Side chain swaps in a minibinder against a Metanogen output domain-containing protein

The target is a Metanogen output domain-containing protein from Eubacteriales, or possibly one domain of it.

Target sequence: MKEKNEMENFHAEWAACLLEGLENNCPAEIRQACLEKCACFHYRVNNMDCLLEKYVGDLVGFTDFLQREYGWIIQIDNNNKRIMVDENKDFCVCPITAATHGKVSTILCDCSAHYASKMFSRVLEKEVGAKVKRSFLRDGLSCIYEIVIE

Starting minibinder sequence: NSNITPEEFAEVAEFYLNVGAQNVEKLLALAEGATRERLEALREEVQRLQQALAEGTMPQDEMQRNLKVLIDDVFALMHQVDAELAAQ

Backbone model:
Amino acid sequence: MKEKNEMENFHAEWAACLLEGLENNCPAEIRQACLEKCACFHYRVNNMDCLLEKYVGDLVGFTDFLQREYGWIIQIDNNNKRIMVDENKDFCVCPITAATHGKVSTILCDCSAHYASKMFSRVLEKEVGAKVKRSFLRDGLSCIYEIVIE
Amino acid sequence: NSNITPEEFAEVAEFYLNVGAQNVEKLLALAEGATRERLEALREEVQRLQQALAEGTMPQDEMQRNLKVLIDDVFALMHQVDAELAAQ
Repeated sequence: MKEKNEMENFHAEWAACLLEGLENNCPAEIRQACLEKCACFHYRVNNMDCLLEKYVGDLVGFTDFLQREYGWIIQIDNNNKRIMVDENKDFCVCPITAATHGKVSTILCDCSAHYASKMFSRVLEKEVGAKVKRSFLRDGLSCIYEIVIE
Repeated sequence: NSNITPEEFAEVAEFYLNVGAQNVEKLLALAEGATRERLEALREEVQRLQQALAEGTMPQDEMQRNLKVLIDDVFALMHQVDAELAAQ
């Protein structure tokens, strides 16, 4: 039990060190490529293609589900050109943030944006981009993502 | 300590108000009785906050608090409407 918990904390702290290294030593393009790869891994491990199958082609149903089941705040642009998404939590839901007690580089949030990009790309049946937006409720607010639909 | 500009604040505030407006109208199409009356009051609150944002008459911290209350009320009424529909 003690060794299992110590190993879990070790892995999270190790990942936090790696993220700090990416932030400090790599150009933005390389950081994003690395974080996208991690997001693809996370997406695949969660079996998201299967879980999202019933929402393929049904953006409204998917966003309604996210709002009702997870409390997300979502706005779809009138012309379906942009989706604004707020996870609506007063804490970071990422396990690495929890295991490191918030001692992790904020570039970790870009991984969540890539994860969101993959989910919405699946539902919209085309590649869409995602990026982290700033939140005006800085203290205690969750991340807000912008999904760009061309 | 926030580095949010007035323009960035307005964009985020508008996002929450648009979500409020869209969900209130959707819920009004489904709601009856007291729940409908509460949704009508909430629609008026959305309009009041939209006007205050456009005119710049409300301090940011007050707008932020009002927006949080608005969103919490929208989710509470969403769940209330869901419960009422499930009982039919």

All structures and binding effects here are computed rather than measured, so they may be mistaken.

Step 1 makes the swap F75->Y in helix 3 of the binder, and it is predicted to be harmful. In the template, meaning the best design so far, F75 rests against target Q67, G71 and I73. Tyrosine adds only a hydroxyl, which can be costly to bury, but the variant has no reliable bound structure to reveal the cause.

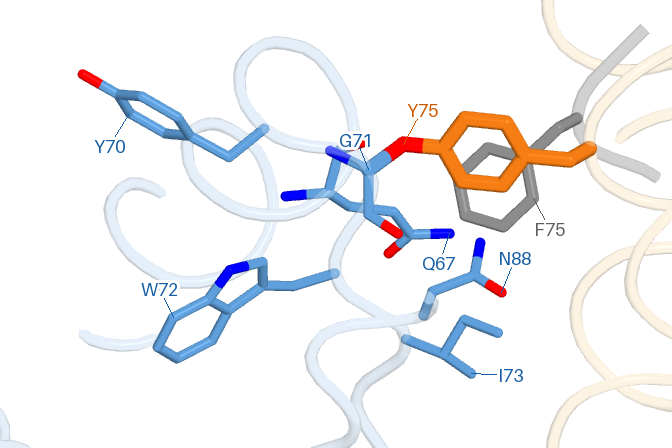
F75->Y, with the old side chain in gray, the new one in orange, and target residues including Q67, G71 and I73 in blue. Throughout, dashed lines are the polar contacts of just the one model drawn; the text counts only contacts that most of the models share.

Step 2 pairs Q22->H in helix 1 with F75->I, a combination expected to hurt. Binder Q22 only grazes target Q75, while F75 is well seated. A branched isoleucine may cover less surface than the flat ring, though the new complex is too uncertain to tell, and either swap could be responsible.

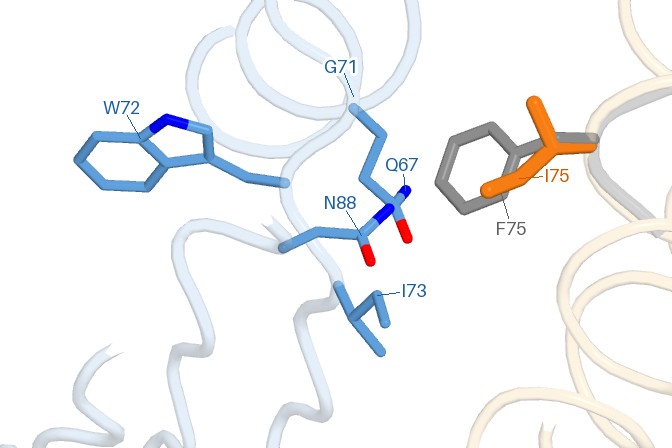
F75->I, overlaid on the template's pose near target Q67, G71 and I73.

In step 3, F9->R and Y16->F, both in helix 1, are together predicted to be deleterious. Both original rings lean on target F136, and binder Y16 also touches target I73 and hydrogen bonds to D86. The variant, which cannot be placed with confidence, puts a charge at a greasy contact and removes a hydrogen bond donor. Either might matter.

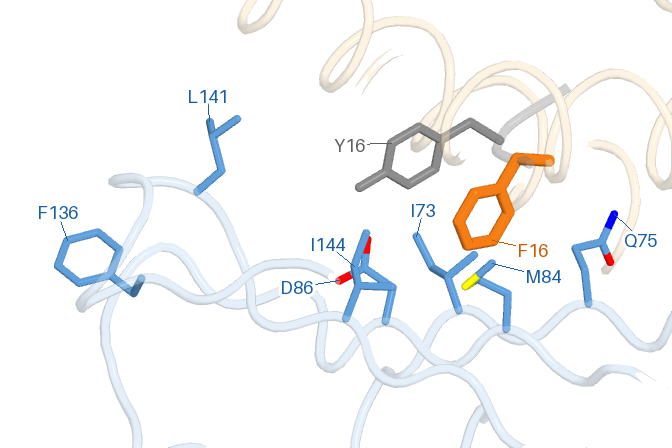
Y16->F among target I73, D86 and F136.

Step 4 tries L27->Q in helix 1 and is predicted to be neutral. The leucine has no consistent contact with the target, and the glutamine just brushes target R68. The position seems too peripheral for this change in polarity to count, and the template keeps its leucine.

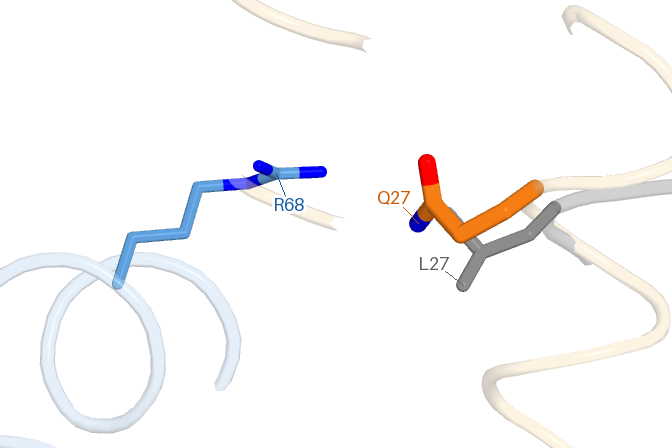
L27->Q with target R68.

Step 5, E8->R in helix 1, is expected to hurt badly. Binder E8 forms a salt bridge with target R134, so the swap sets a positive charge opposite another positive charge. Repulsion is a reasonable inference, although no dependable model of the complex emerges.

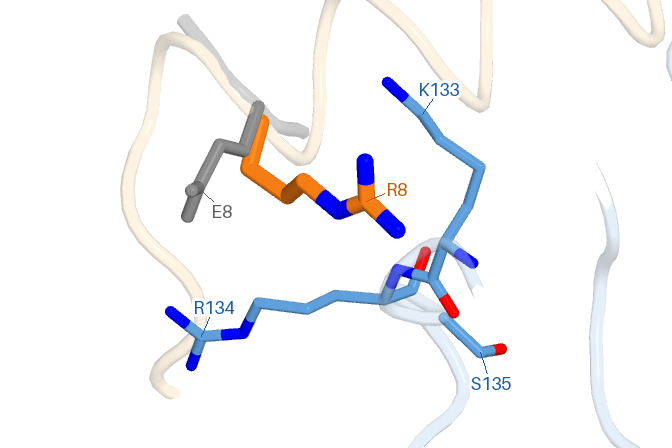
E8->R, superimposed on the template's pose beside target K133, R134 and S135.

Step 6 combines E8->Q with F75->H, and the pair is predicted to be harmless. Binder Q8 loses the salt bridge, and H75 keeps only target G71 among the old ring's partners. Meanwhile, binder N23 gains a hydrogen bond to target Q67, which may compensate. Set beside step 5, this suggests that removing the charge at position 8 is easier to bear than reversing it. Neither swap is kept.

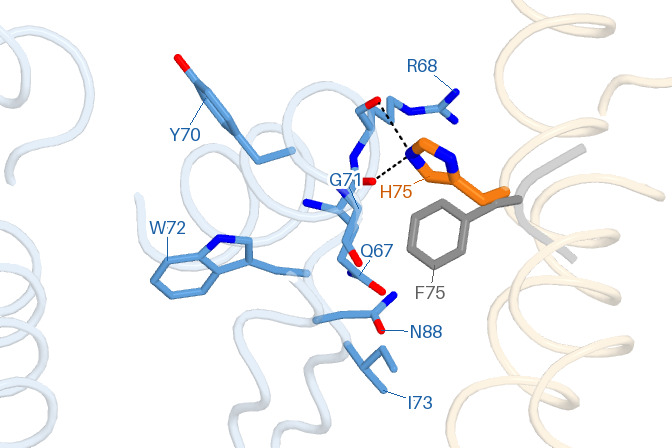
F75->H near target Q67, G71 and I73.

Step 7 makes Y16->F alone, which is predicted to be strongly deleterious. Phenylalanine retains the ring that lies against target I73 and F136 but lacks the hydroxyl that bonds to target D86. No trustworthy pose results. Since nothing else changes, the carboxylate of D86 probably needs a polar partner here.

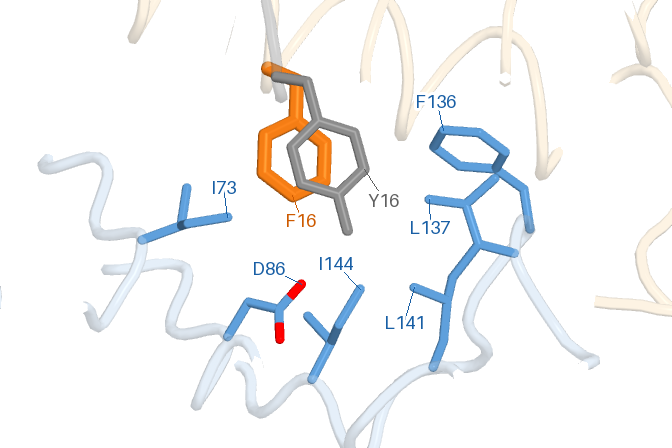
Y16->F, laid over the template's pose with target I73, D86 and F136.

Step 8 brings two methionines into helix 3, L67->M and D82->M, and is expected to hurt. In the template, binder L67 sits against target F136 and binder D82 forms a salt bridge with target R68. Methionine stays hydrophobic at the first site but cannot pair charges at the second. With the variant's placement uncertain, the two effects cannot be separated.

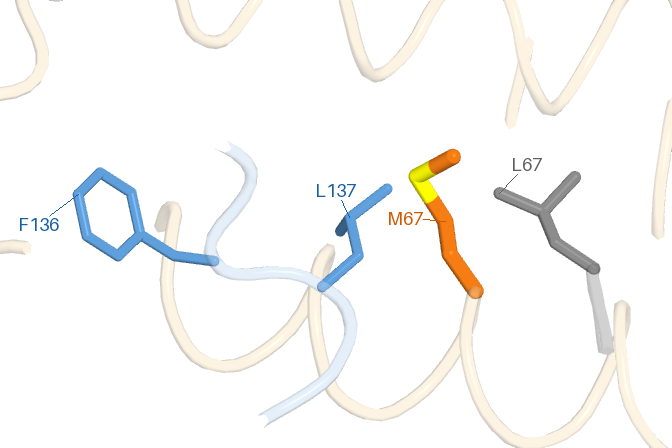
L67->M beside target F136 and L137.

In step 9, the helix 1 swaps E11->R and F15->Y are predicted to be very harmful. Binder E11 forms salt bridges with target R82 and K133, though it also lies near the like-charged E146. Binder F15 nestles among target I73, Q75, M84 and D86. A reversed charge or a crowded hydroxyl could each do damage, and there is no convincing bound structure to decide between them.

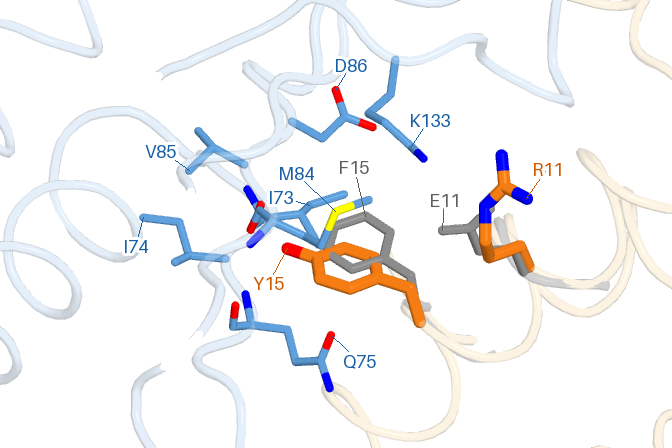
F15->Y and E11->R, overlaid on the template's pose near target I73, Q75, M84, D86 and K133.

Step 10 shortens a helix 3 side chain with Q64->S and is predicted to be neutral. The glutamine lies against target F136 and L137, whereas serine makes no lasting contact. Those contacts apparently contribute little. The starting design remains the template.

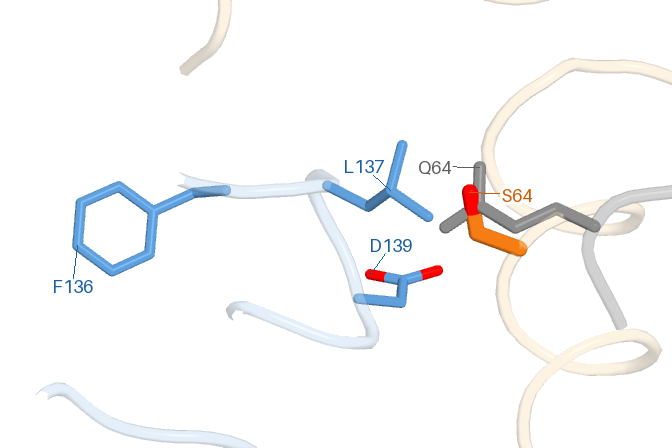
Q64->S with target F136, L137 and D139.

Step 11 joins N23->Q in helix 1 with K68->R in helix 3, and the pair is predicted to be beneficial. Binder position 23 only skims target Q67 before and after. Binder K68 has no steady partner, but the arginine hydrogen bonds to target N88 and rests on L137, despite the positive charge of target R138 nearby. Its broad guanidinium group, rich in hydrogen bond donors, offers a plausible explanation, although neither swap is tested alone. Both enter the template.

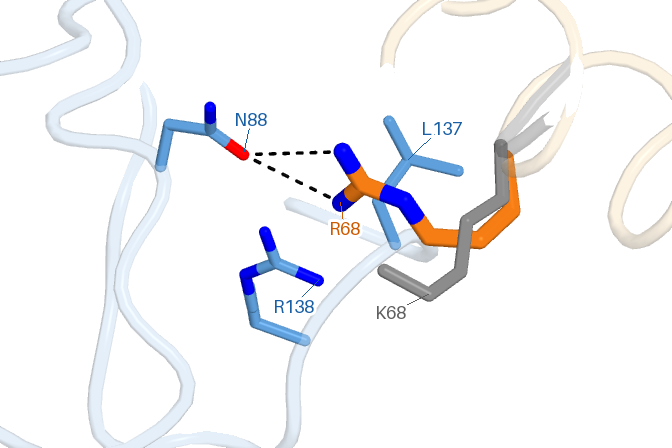
K68->R among target N88, L137 and R138.

Step 12 places an arginine next door, L67->R, and is expected to hurt a great deal. In the current template, binder L67 makes only glancing contact with target L137, and the variant has no reliable pose, so the contacts do not explain a loss this large. Perhaps a charge here disturbs the packing of the binder's own helices.

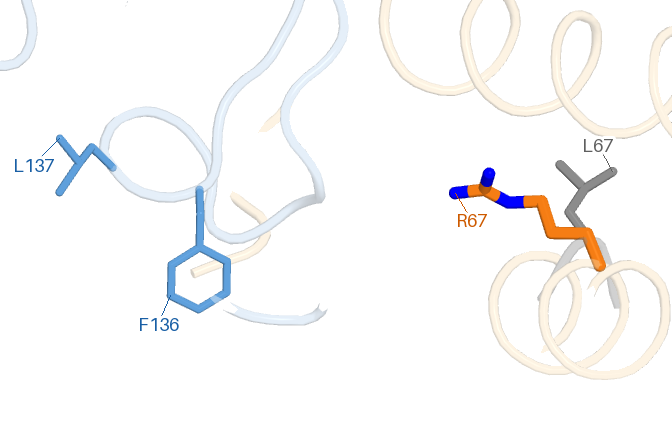
L67->R next to target F136 and L137.

Step 13, Y16->R, is predicted to be helpful. The template's tyrosine touches target I73 and L137 and hydrogen bonds to D86 and S135. Arginine keeps the I73 contact and meets D86 with a salt bridge, which fits the need for a polar partner suggested by step 7. The binder also shifts: its E8 now leans on target R134, its V12 reaches target L141, and its R68 forms a salt bridge with target D90. In exchange, binder F15 leaves target I144 and binder N18 leaves target Q75. The swap is carried forward.

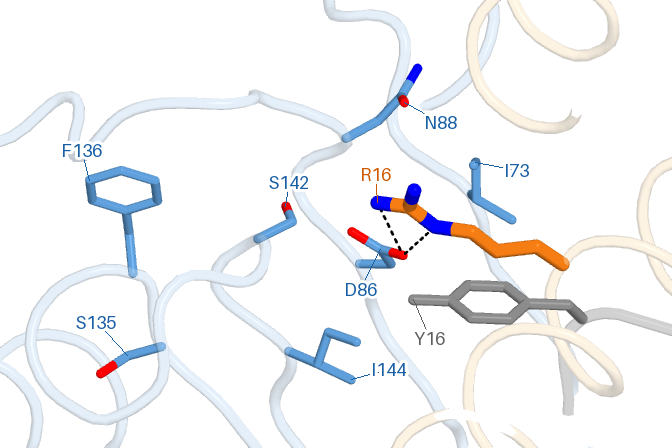
Y16->R with target I73, D86, S135 and S142.

Step 14 enlarges a helix 3 residue with I71->W, which is expected to help. Both side chains sit on target I73, but the broad indole may fill the space more fully. Elsewhere, binder F9 gains contact with target L141, binder R16 hydrogen bonds to target S142, and binder R68 bonds to the backbone of target N88. The benefit may therefore come from how the whole interface settles. W71 joins the template.

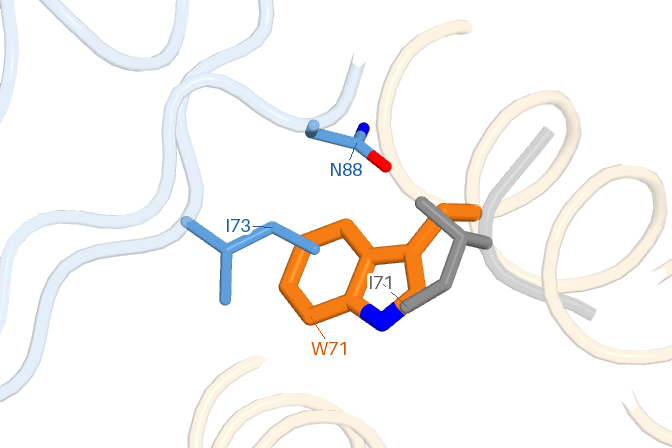
I71->W beside target I73 and N88.

Step 15 trims the same position with W71->A and is predicted to be deleterious. Alanine scarcely reaches target I73 and N88. Binder R16 loses its bond to target S142 and binder H79 stops packing against target R68, although binder Q23 gains a hydrogen bond to target Q67. This supports the idea that bulk at position 71 steadies other contacts, and the tryptophan stays.

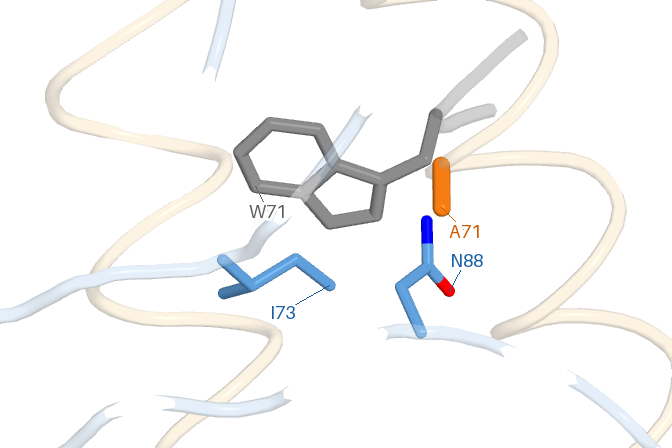
W71->A beside target I73 and N88.

Step 16 repeats F75->Y on the current template, where it is predicted to be neutral. Tyrosine preserves the packing against target Q67 and G71 and adds hydrogen bonds to target N88 and the backbone of G71 and W72. These may only repay the cost of taking the hydroxyl out of water. The contrast with step 1 shows that a swap's predicted effect depends on the design around it. F75 is retained.

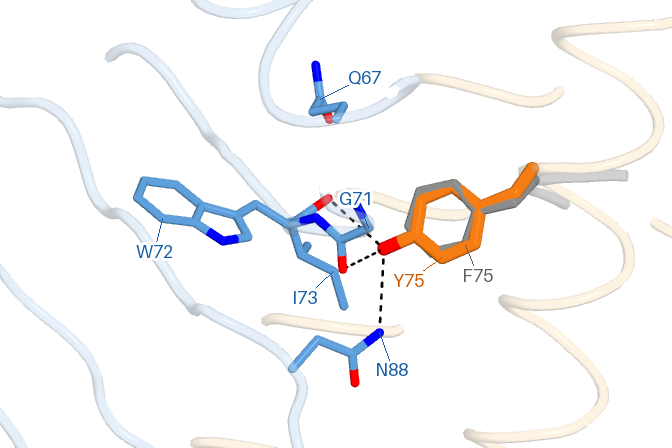
F75->Y among target Q67, G71, W72 and N88.

In step 17, H79->Y and D82->Q in helix 3 are together predicted to be harmful. Like the histidine, binder Y79 lies against target R68 and hydrogen bonds to its backbone. Binder Q82, however, hardly touches that arginine, where D82 forms a salt bridge. The lost charge pair is a likely cause and would fit step 8, but position 82 is never changed alone.

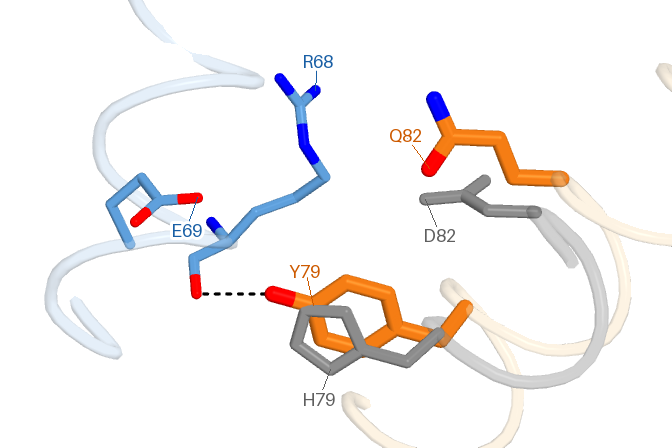
H79->Y and D82->Q with target R68 and E69.

Step 18 combines F9->W with R16->V and is expected to hurt severely. Binder F9 rests on target L141, while binder R16 engages target I73, D86 and S142. Valine is short and nonpolar, so it can supply neither the salt bridge nor the hydrogen bond. The larger ring at position 9 may also fit poorly, and the complex is too uncertain to divide the blame.

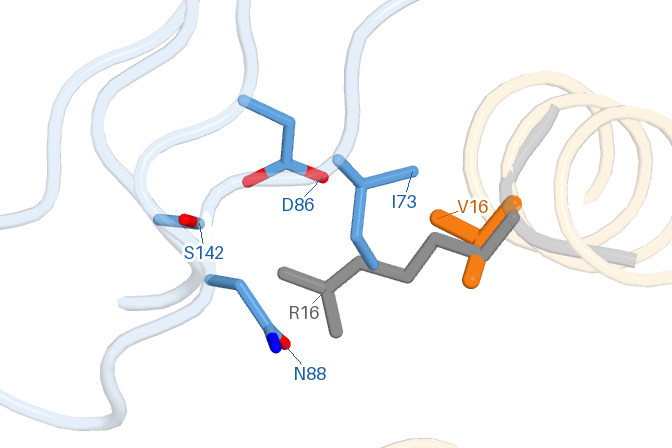
R16->V, superimposed on the template's pose near target I73, D86 and S142.

The best design overall is the template from step 14, carrying Y16->R, N23->Q, K68->R and I71->W. It is predicted to be far better than the start, and its interface is modelled with confidence.

Final minibinder sequence: NSNITPEEFAEVAEFRLNVGAQQVEKLLALAEGATRERLEALREEVQRLQQALAEGTMPQDEMQRNLRVLWDDVFALMHQVDAELAAQ

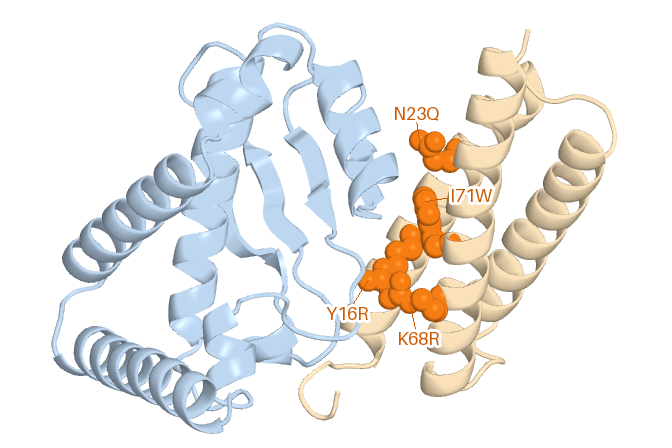
The whole final complex, with the target in pale blue, the binder in pale orange, and side chains that differ from the start as orange spheres.

Against this target, the predictions favor a hydrophobic center built from binder helices 1 and 3. Binder F15, V19 and W71 gather around target I73, with tryptophan preferred to isoleucine or alanine at position 71. Binder I4, F9 and V12 cover a second patch at target L141. At binder position 75, a ring against target G71 seems suitable, with tyrosine or histidine tolerated in some settings.

Around that center, they favor complementary charges. Binder position 16 needs a side chain that can bond to target D86, and arginine does best among those tried. Arginine at binder position 68 reaches target N88 and D90. Acidic residues suit the target's arginines, with binder E8 and E11 facing target R134, and binder D82, alongside H79, facing target R68.

The predictions disfavor a nonpolar residue at binder position 16, arginine at 8 or 67, and a very small side chain at 71. On weaker evidence from paired swaps, they also argue against giving up the negative charges at binder positions 11 and 82.